Student: The target is ASZ1 from Neognathae birds, possibly just one domain: MLQADKNEALKKALFRGDASLIEELLNSGISIETSFQFGWTPLMCAASVANFAVVRLLLDRGANACFEIDKYTVLMAACTAQASEENILNTVELLLSRNADPNLTCRY
The starting binder is a nanobody: QVQLQESGGGLVQAGGSLRLSCAASGNTFSNMPMGWYRQAPGKEREFVAGIIFEFPTYADSVKGRFTISRDNAKNTVYLQMNSLKPEDTAVYYCAAMILGSYEDYWGQGTQVTVSS

In silico complex, binder last:
């Protein structure tokens, strides 16, 4: 599978919440900090759909909870998700518990 | 489906200015991530500028010279390009991403040519 095809498969899996495929692709060597369009990371993609299980999976594998693109943070992506209020709140609480804060320098 | 239509490209002398526009239509969102990439002949497509909600970002090579802005009522993004250099010569592509989707969208491109 070409590298571009693997990146696209990972992006699809992130938005679908396909945890087993996400793990397979990460284990195949795709960086957990790989960059999609506009510089989005896997964690930012998962946060944007407020998928708690996928966000936890990525954080447990060392994804940077403090990632930002010129002040647009992973936390902001979660807060603006098109998802239930419950899913948004749970995802935001998870990110905060892992030191996601637009004003903090992350050390993990 | 999202459709992107660029306009505003053309020929300009070094030091001049151009303003590019990109109108989005179809299944768009207010504040959807939008921006600009460019591709010179024989080179890979490279990021120029993007805007997510109200947060602009810029490639280092254009910072201070280019300004991205958005009109959410028209679903249109603008790229004001000042102090143009011959190395800015490229096809400029509008790009958009639908939040919560794996789909990326691209315009057909508009040529910008900066003469010495």
């Amino acid at each position: 599978m070409l590298q571009a095809d693997k990146n696209e498969a990972l992006k699809k899996a992130l938005f679908r919440g396909d945890a087993s495929l996400i793990e397979e692709l990460l284990n195949s060597g795709i960086s957990i900090e790989t960059s999609f369009q506009f510089g989005w990371t896997p964690l930012m993609c998962a946060a944007s759909v407020a998928n708690f299980a996928v966000v936890r999976l990525l954080l447990d594998r060392g994804a940077n909870a403090c990632f930002e693109i010129d002040k647009y943070t992973v936390l902001m992506a979660a807060c603006t998700a098109q998802a239930s209020e419950e899913n948004i709140l749970n995802t935001v609480e998870l990110l905060l518990s892992r030191n996601a804060d637009p004003n903090l320098t992350c050390r993990y | 489906q999202v459709q992107l239509q660029e306009s505003g490209g053309g020929l300009v002398q070094a030091g001049g200015s151009l303003r590019l526009s990109c109108a989005a239509s179809g299944n768009t969102f207010s504040n959807m991530p939008m921006g600009w990439y460019r591709q010179a002949p024989g080179k890979e497509r490279e990021f120029v500028a993007g805007i997510i909600f109200e947060f602009p970002t810029y490639a280092d090579s254009v910072k201070g010279r280019f300004t991205i802005s958005r009109d959410n009522a028209k679903n249109t993004v603008y790229l004001q390009m000042n102090s143009l250099k011959p190395e800015d010569t490229a096809v400029y592509y509008c790009a958009a991403m639908i939040l919560g989707s794996y789909e990326d969208y691209w315009g057909q491109g508009t040529q910008v040519t900066v003469s010495s």
Where do they meet?

Tutor: The binding changes I describe, like the structures behind them, are computed rather than measured. Numbering is sequential along each chain, not an antibody scheme. The target offers loop residues Gln37, Phe38 and Trp40, a neighbouring patch with Ile69, Asp70, Tyr72, Met76 and Thr80, and a helix bearing Glu8, Lys11, Lys12 and Phe15. The binder meets Phe38 with CDR1, CDR3 and framework Tyr37, the Tyr72 patch with CDR2, and the helix with CDR3.

Student: What happens to affinity when M97R is introduced into CDR3?

Tutor: Predicted affinity holds steady. The binder's Met97 rests against the target's Phe38 and Trp40, whereas arginine only grazes Phe15, Gln37 and Phe38. Its long, flexible chain may be a passable substitute, but Met97 stays.

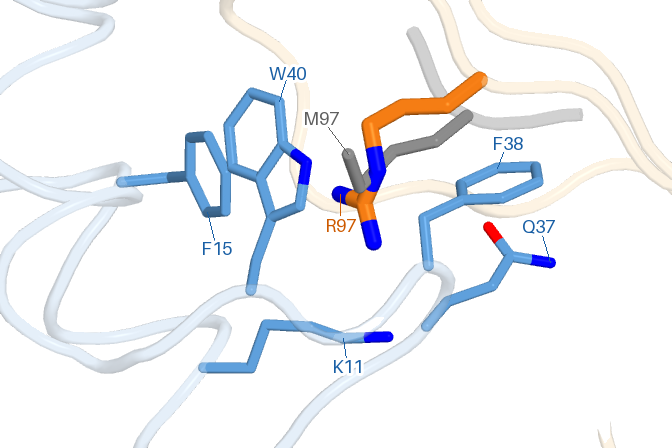
M97R near the target's Phe38 and Trp40, with the old side chain gray, the new one orange and target residues blue. Throughout, dashed lines are the polar contacts of just the one model drawn; the text follows the consensus of the predictions, so the two can differ.

Student: How's binding affected by M97V?

Tutor: Negatively, in the prediction, and the binder can't be placed reliably. Valine is hydrophobic but short, so it may fall short of the target's Phe38 and Trp40.

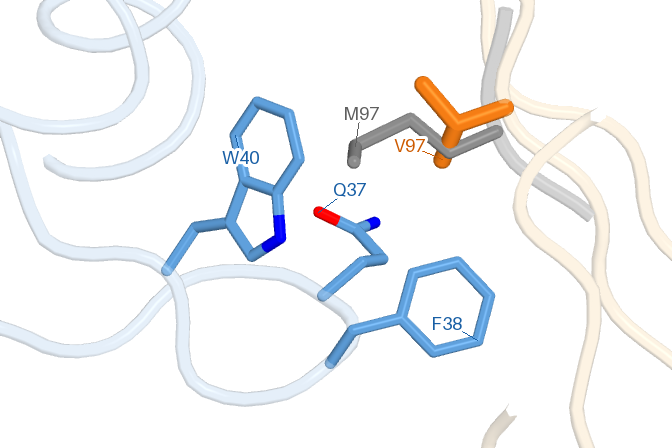
M97V with the target's Gln37, Phe38 and Trp40.

Student: Explain briefly how M97L changes binding.

Tutor: It erodes predicted binding, again leaving the placement uncertain. Since methionine and arginine are tolerated while valine and leucine fare worse, I infer that reach and flexibility matter more beside these target rings than greasiness alone.

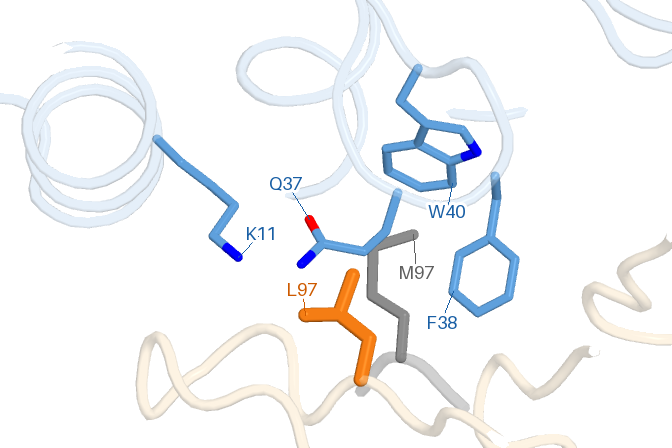
M97L with the target's Gln37, Phe38 and Trp40.

Student: What happens to affinity with A95H?

Tutor: Predicted affinity falls. The binder's Ala95, at the base of CDR3, lightly brushes the target's Gln37 and Phe38. Histidine gives no dependable structure, though a ring could plausibly crowd that spot.

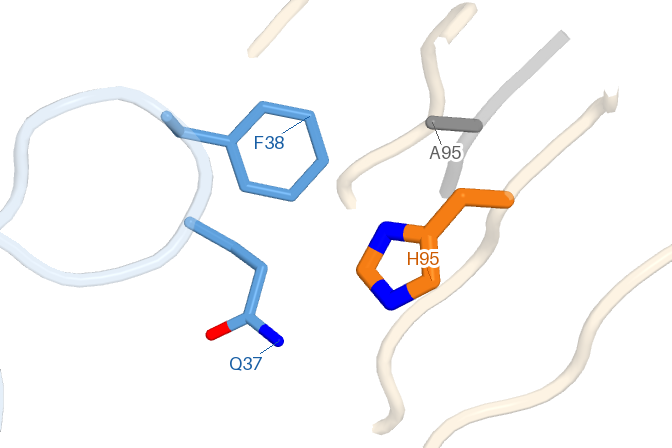
A95H beside the target's Gln37 and Phe38.

Student: How's binding affected by I52T in CDR2?

Tutor: It isn't, really, as modelled. Ile52 touches the target's Trp40 and Tyr72, and the smaller threonine keeps only Tyr72. The binder's Pro33 picks up Trp40, which may compensate. Ile52 is retained.

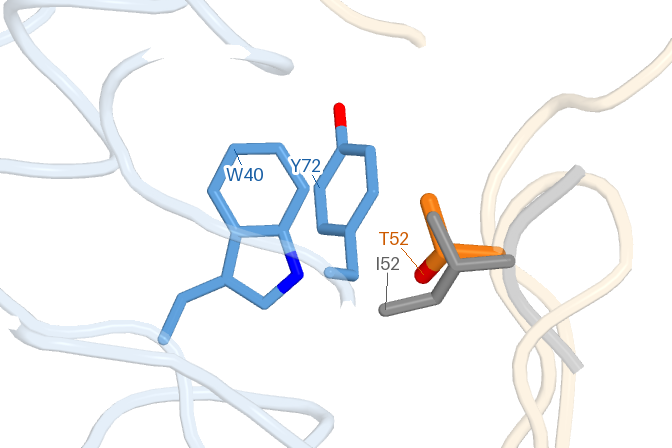
I52T beside the target's Trp40 and Tyr72.

Student: What does M34F do to binding?

Tutor: It weakens predicted binding, and no trustworthy arrangement emerges. Met34 in CDR1 hardly reaches the target's Phe38, so contacts explain little. This position usually points into a nanobody's core, where a rigid ring might disturb the loop's support.

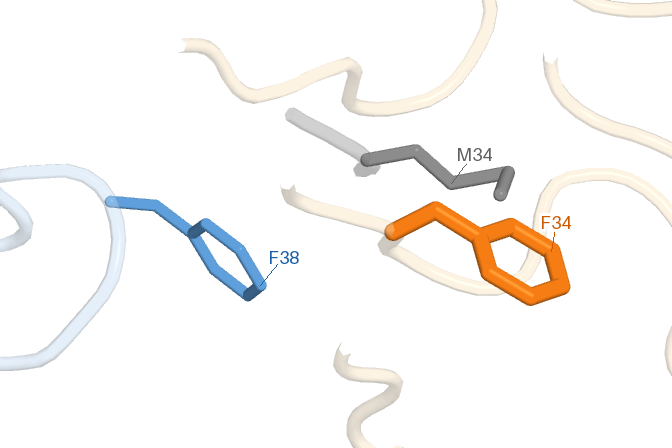
M34F near the target's Phe38.

Student: What happens to affinity when D104W goes into CDR3?

Tutor: Computed affinity falls, with the binding position left in doubt. The binder's Asp104 forms a salt bridge with the target's Lys11 and touches Gln37, though it also sits near the like-charged Glu8. Tryptophan would remove that repulsion, but losing the bridge and adding bulk probably cost more.

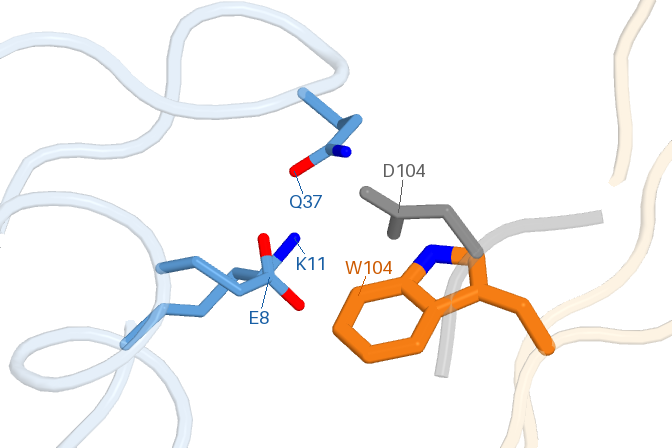
D104W among the target's Glu8, Lys11 and Gln37.

Student: How's binding affected by Y102D?

Tutor: Hardly at all, by prediction. Tyr102 in CDR3 lies against the target's Lys11 and Lys12, with a backbone hydrogen bond to Lys11. Aspartate trades these for a salt bridge to Arg16. Meanwhile the binder's Pro33 reaches Trp40 and its Thr57 hydrogen-bonds to Asp70. The exchange looks even, and it isn't kept.

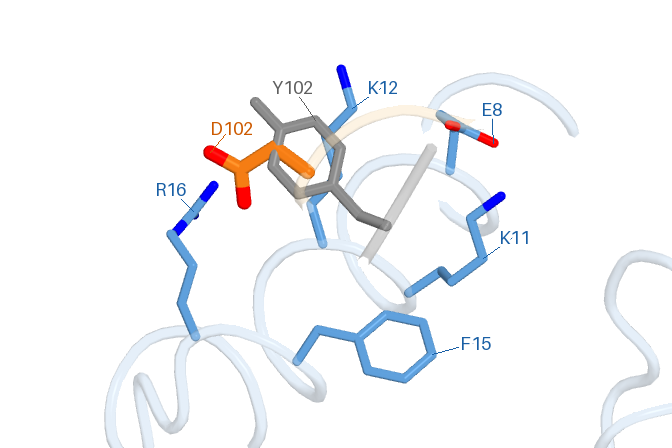
Y102D with the target's Lys11, Lys12 and Arg16.

Student: Explain how F55E changes binding.

Tutor: It erodes modelled binding, and the complex becomes uncertain. Phe55 in CDR2 nestles against the target's Tyr72 and Met76. Glutamate likely suits that nonpolar surface poorly, and it brings negative charge toward the target's Asp70.

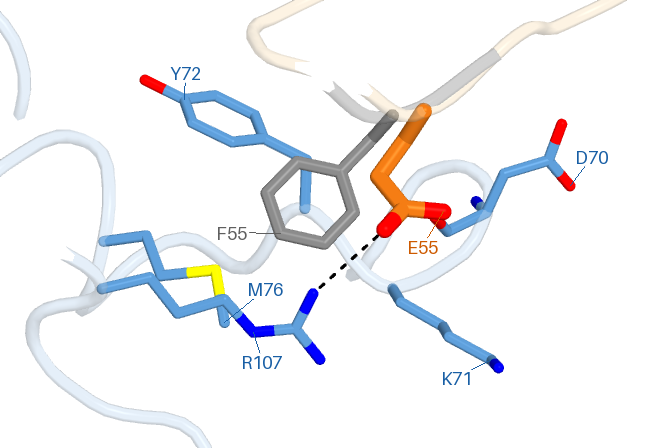
F55E near the target's Asp70, Tyr72 and Met76.

Student: What happens to affinity with Y102P?

Tutor: Predicted affinity rises. Proline preserves tyrosine's contacts with the target's Lys11 and Lys12, including the backbone hydrogen bond, and adds Phe15. Its nonpolar ring may suit Phe15 and the lysines' hydrocarbon stems, and it may steady CDR3. This becomes the best design so far, and the next trial builds on it.

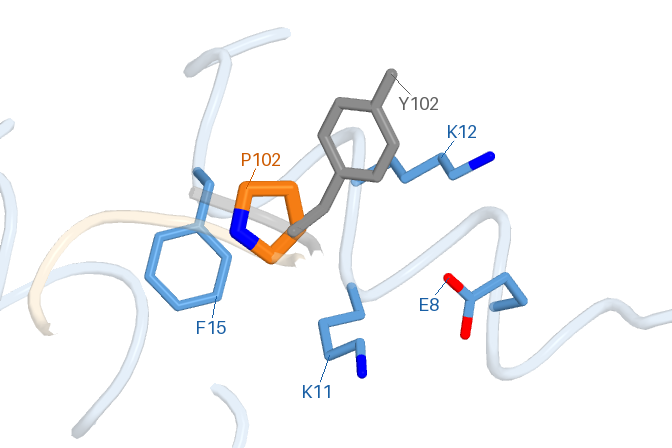
Y102P against the target's Lys11, Lys12 and Phe15.

Student: How's binding affected by P102F, then?

Tutor: The prediction barely moves. Phenylalanine keeps the target's Lys11 and Phe15, swapping Lys12 for Cys45. The binder's Ser101 also meets Phe15, and its Trp106 meets Gln37. So proline's rigidity seems dispensable if another nonpolar ring fills the spot. Pro102 stays.

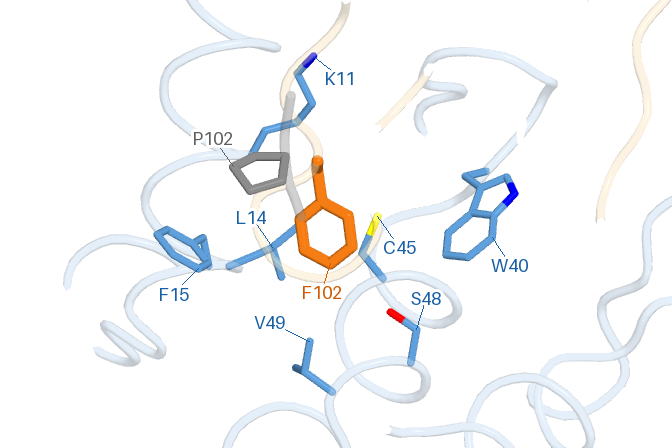
P102F with the target's Lys11, Phe15 and Cys45.

Student: What does L99W in CDR3 do to binding?

Tutor: It erodes predicted binding. Leu99 leans on the target's Trp40. Tryptophan keeps that and adds Tyr72, while the binder's Phe47 gains Phe38. Those added contacts don't explain the decline, though so large a ring may fit awkwardly.

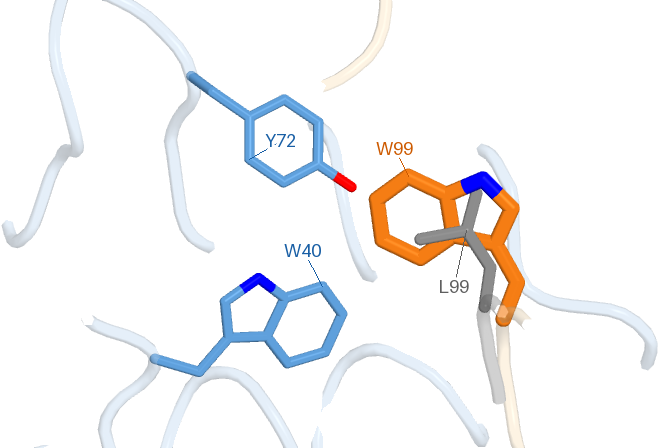
L99W beside the target's Trp40 and Tyr72.

Student: What happens to affinity with P102K?

Tutor: Modelled affinity falls, and the binder shifts on the target. Lysine retains only the target's Lys12, losing Phe15 and Lys11 with its hydrogen bond. The binder's Pro33 gains Trp40 and its Trp106 gains Gln37, apparently not enough. A positive charge is probably unwelcome beside this lysine-bearing helix.

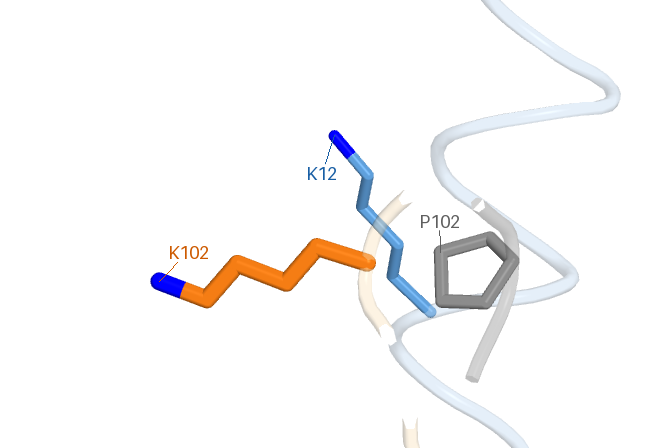
P102K near the target's Lys12, with the old binder laid onto the new pose.

Student: How's binding affected by G35N?

Tutor: Very negatively, in the prediction, with no reliable placement. Gly35 in CDR1 just skims the target's Phe38. Having no side chain, it may leave room for that ring, room that asparagine would occupy.

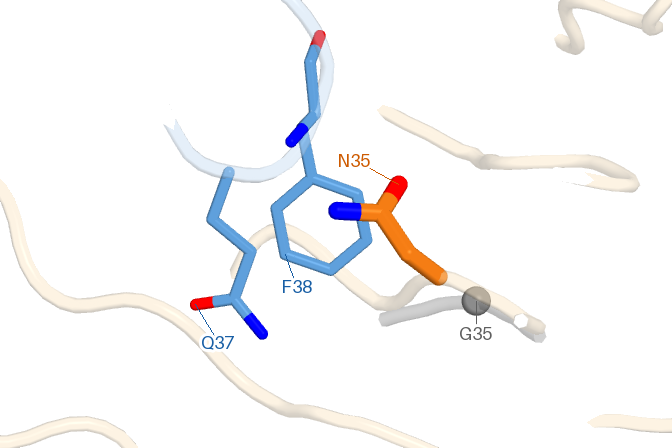
G35N near the target's Gln37 and Phe38, with the variant laid onto the earlier design's pose.

Student: Explain how G100R changes binding.

Tutor: It severely erodes predicted binding and leaves the arrangement unresolved. Gly100 in CDR3 passes close to the target's Phe15, Ser48 and Val49. Arginine may be too large there, or the loop may need a backbone bend that glycine makes easily.

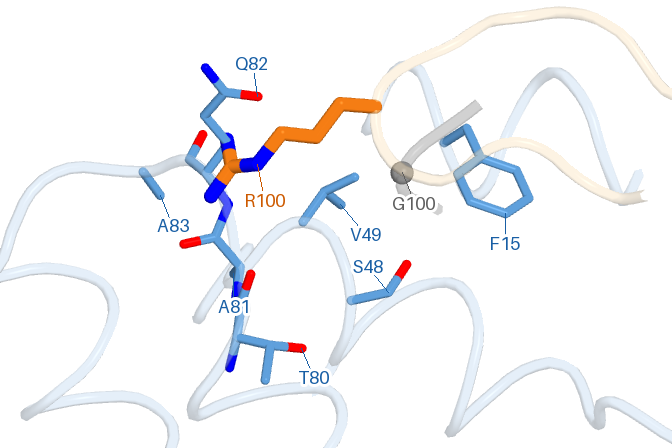
G100R near the target's Phe15, Ser48 and Val49, with the variant laid onto the earlier design's pose.

Student: What happens to affinity when P33I is introduced into CDR1?

Tutor: Computed affinity rises. Pro33 touches the target's Phe38, while isoleucine reaches both Phe38 and Trp40. A branched hydrocarbon plausibly covers this aromatic pair more fully. The best design so far now carries P33I + Y102P.

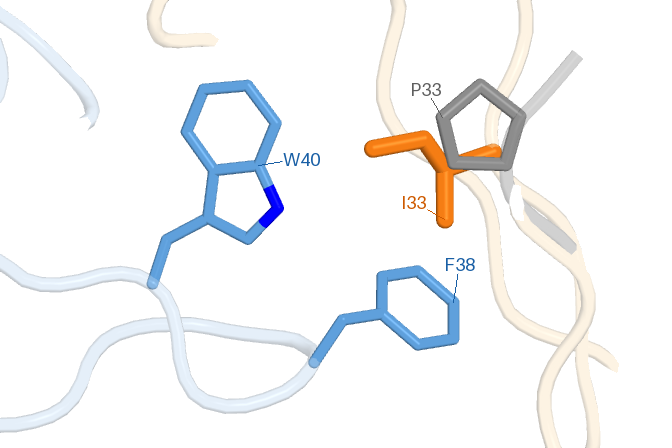
P33I against the target's Phe38 and Trp40.

Student: How's binding affected by G35S?

Tutor: Predicted binding drops sharply. Serine presses on the target's Phe38, which glycine only skims, and the binder's Phe53 loses the target's Tyr72. Taken with asparagine, this suggests that even a small side chain keeps Phe38 from settling in, although both are also polar.

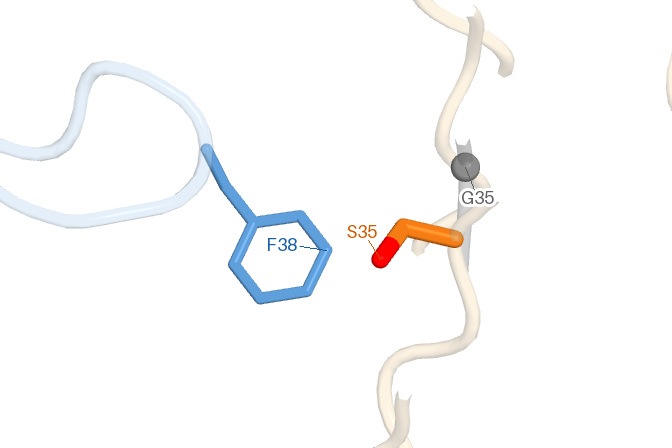
G35S beside the target's Phe38.

Student: What does A95F do to binding?

Tutor: It weakens modelled binding. Ala95 now rests on the target's Phe38, and phenylalanine adds Gln37. The binder's Ile52 gains Trp40 and its Phe55 gains Tyr72, but its Pro102 loses Lys11, hydrogen bond included, and its Asp104 loses Gln37. As with histidine, I suspect excess bulk, here displacing CDR3.

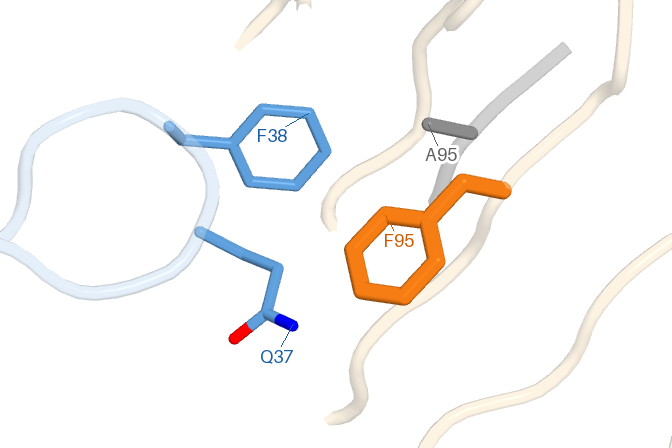
A95F against the target's Gln37 and Phe38.

Student: What happens to affinity with L99I?

Tutor: Predicted affinity rises. Isoleucine keeps leucine's contact with the target's Trp40 and adds Ser48. The binder's Phe55 takes over Tyr72 from Phe53, and the target's Asp70 gains a backbone hydrogen bond from binder Tyr58 and a salt bridge from binder Lys63. Pro102 gives up Phe15 and its hydrogen bond to Lys11. Given the tryptophan result, shape seems more useful than size here, though the gain may be spread across the interface. This replacement is kept.

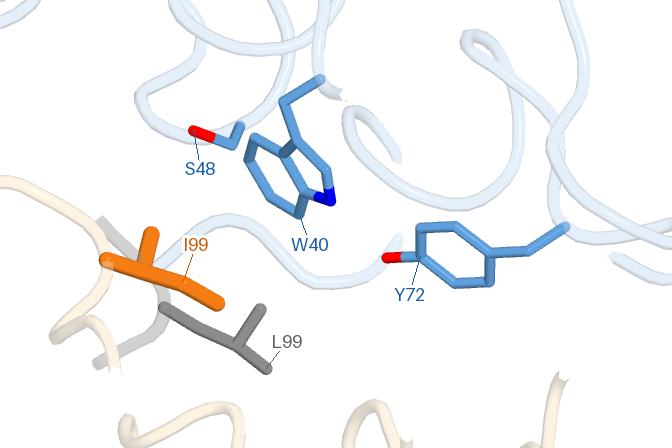
L99I with the target's Trp40, Ser48 and Tyr72.

Student: Which design comes out best overall?

Tutor: The one with P33I + L99I + Y102P, which has a confidently modelled interface and is predicted to bind far better than the start: QVQLQESGGGLVQAGGSLRLSCAASGNTFSNMIMGWYRQAPGKEREFVAGIIFEFPTYADSVKGRFTISRDNAKNTVYLQMNSLKPEDTAVYYCAAMIIGSPEDYWGQGTQVTVSS

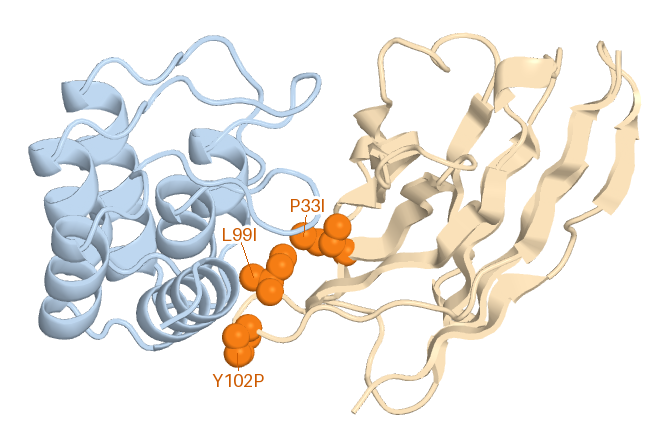
The whole final complex, with the target pale blue, the binder pale orange and side chains that differ from the start as orange spheres.

Student: So what does this target want from a binder?

Tutor: The predictions favor hydrophobic cover for the target's Phe38 and Trp40, from isoleucine at binder positions 33 and 99 and a long, flexible methionine at 97. They also favor leaving space, with glycine at 35 and 100 and alanine at 95.

Along the target's helix, they favor a nonpolar ring, proline or phenylalanine, at binder position 102, and Asp104 paired with the target's Lys11. In CDR2, they favor keeping Phe55 against the target's Tyr72 and Met76, while position 52 tolerates threonine. The target's Asp70 offers polar contacts to the binder's Tyr58 backbone and Lys63, though no trial varies those.

They disfavor side chains at binder position 35, valine or leucine at 97, rings at 34 and 95, tryptophan at 99 or 104, glutamate at 55, arginine at 100 and lysine at 102. Extra contacts alone don't ensure better predicted binding, especially where the target seems to need room.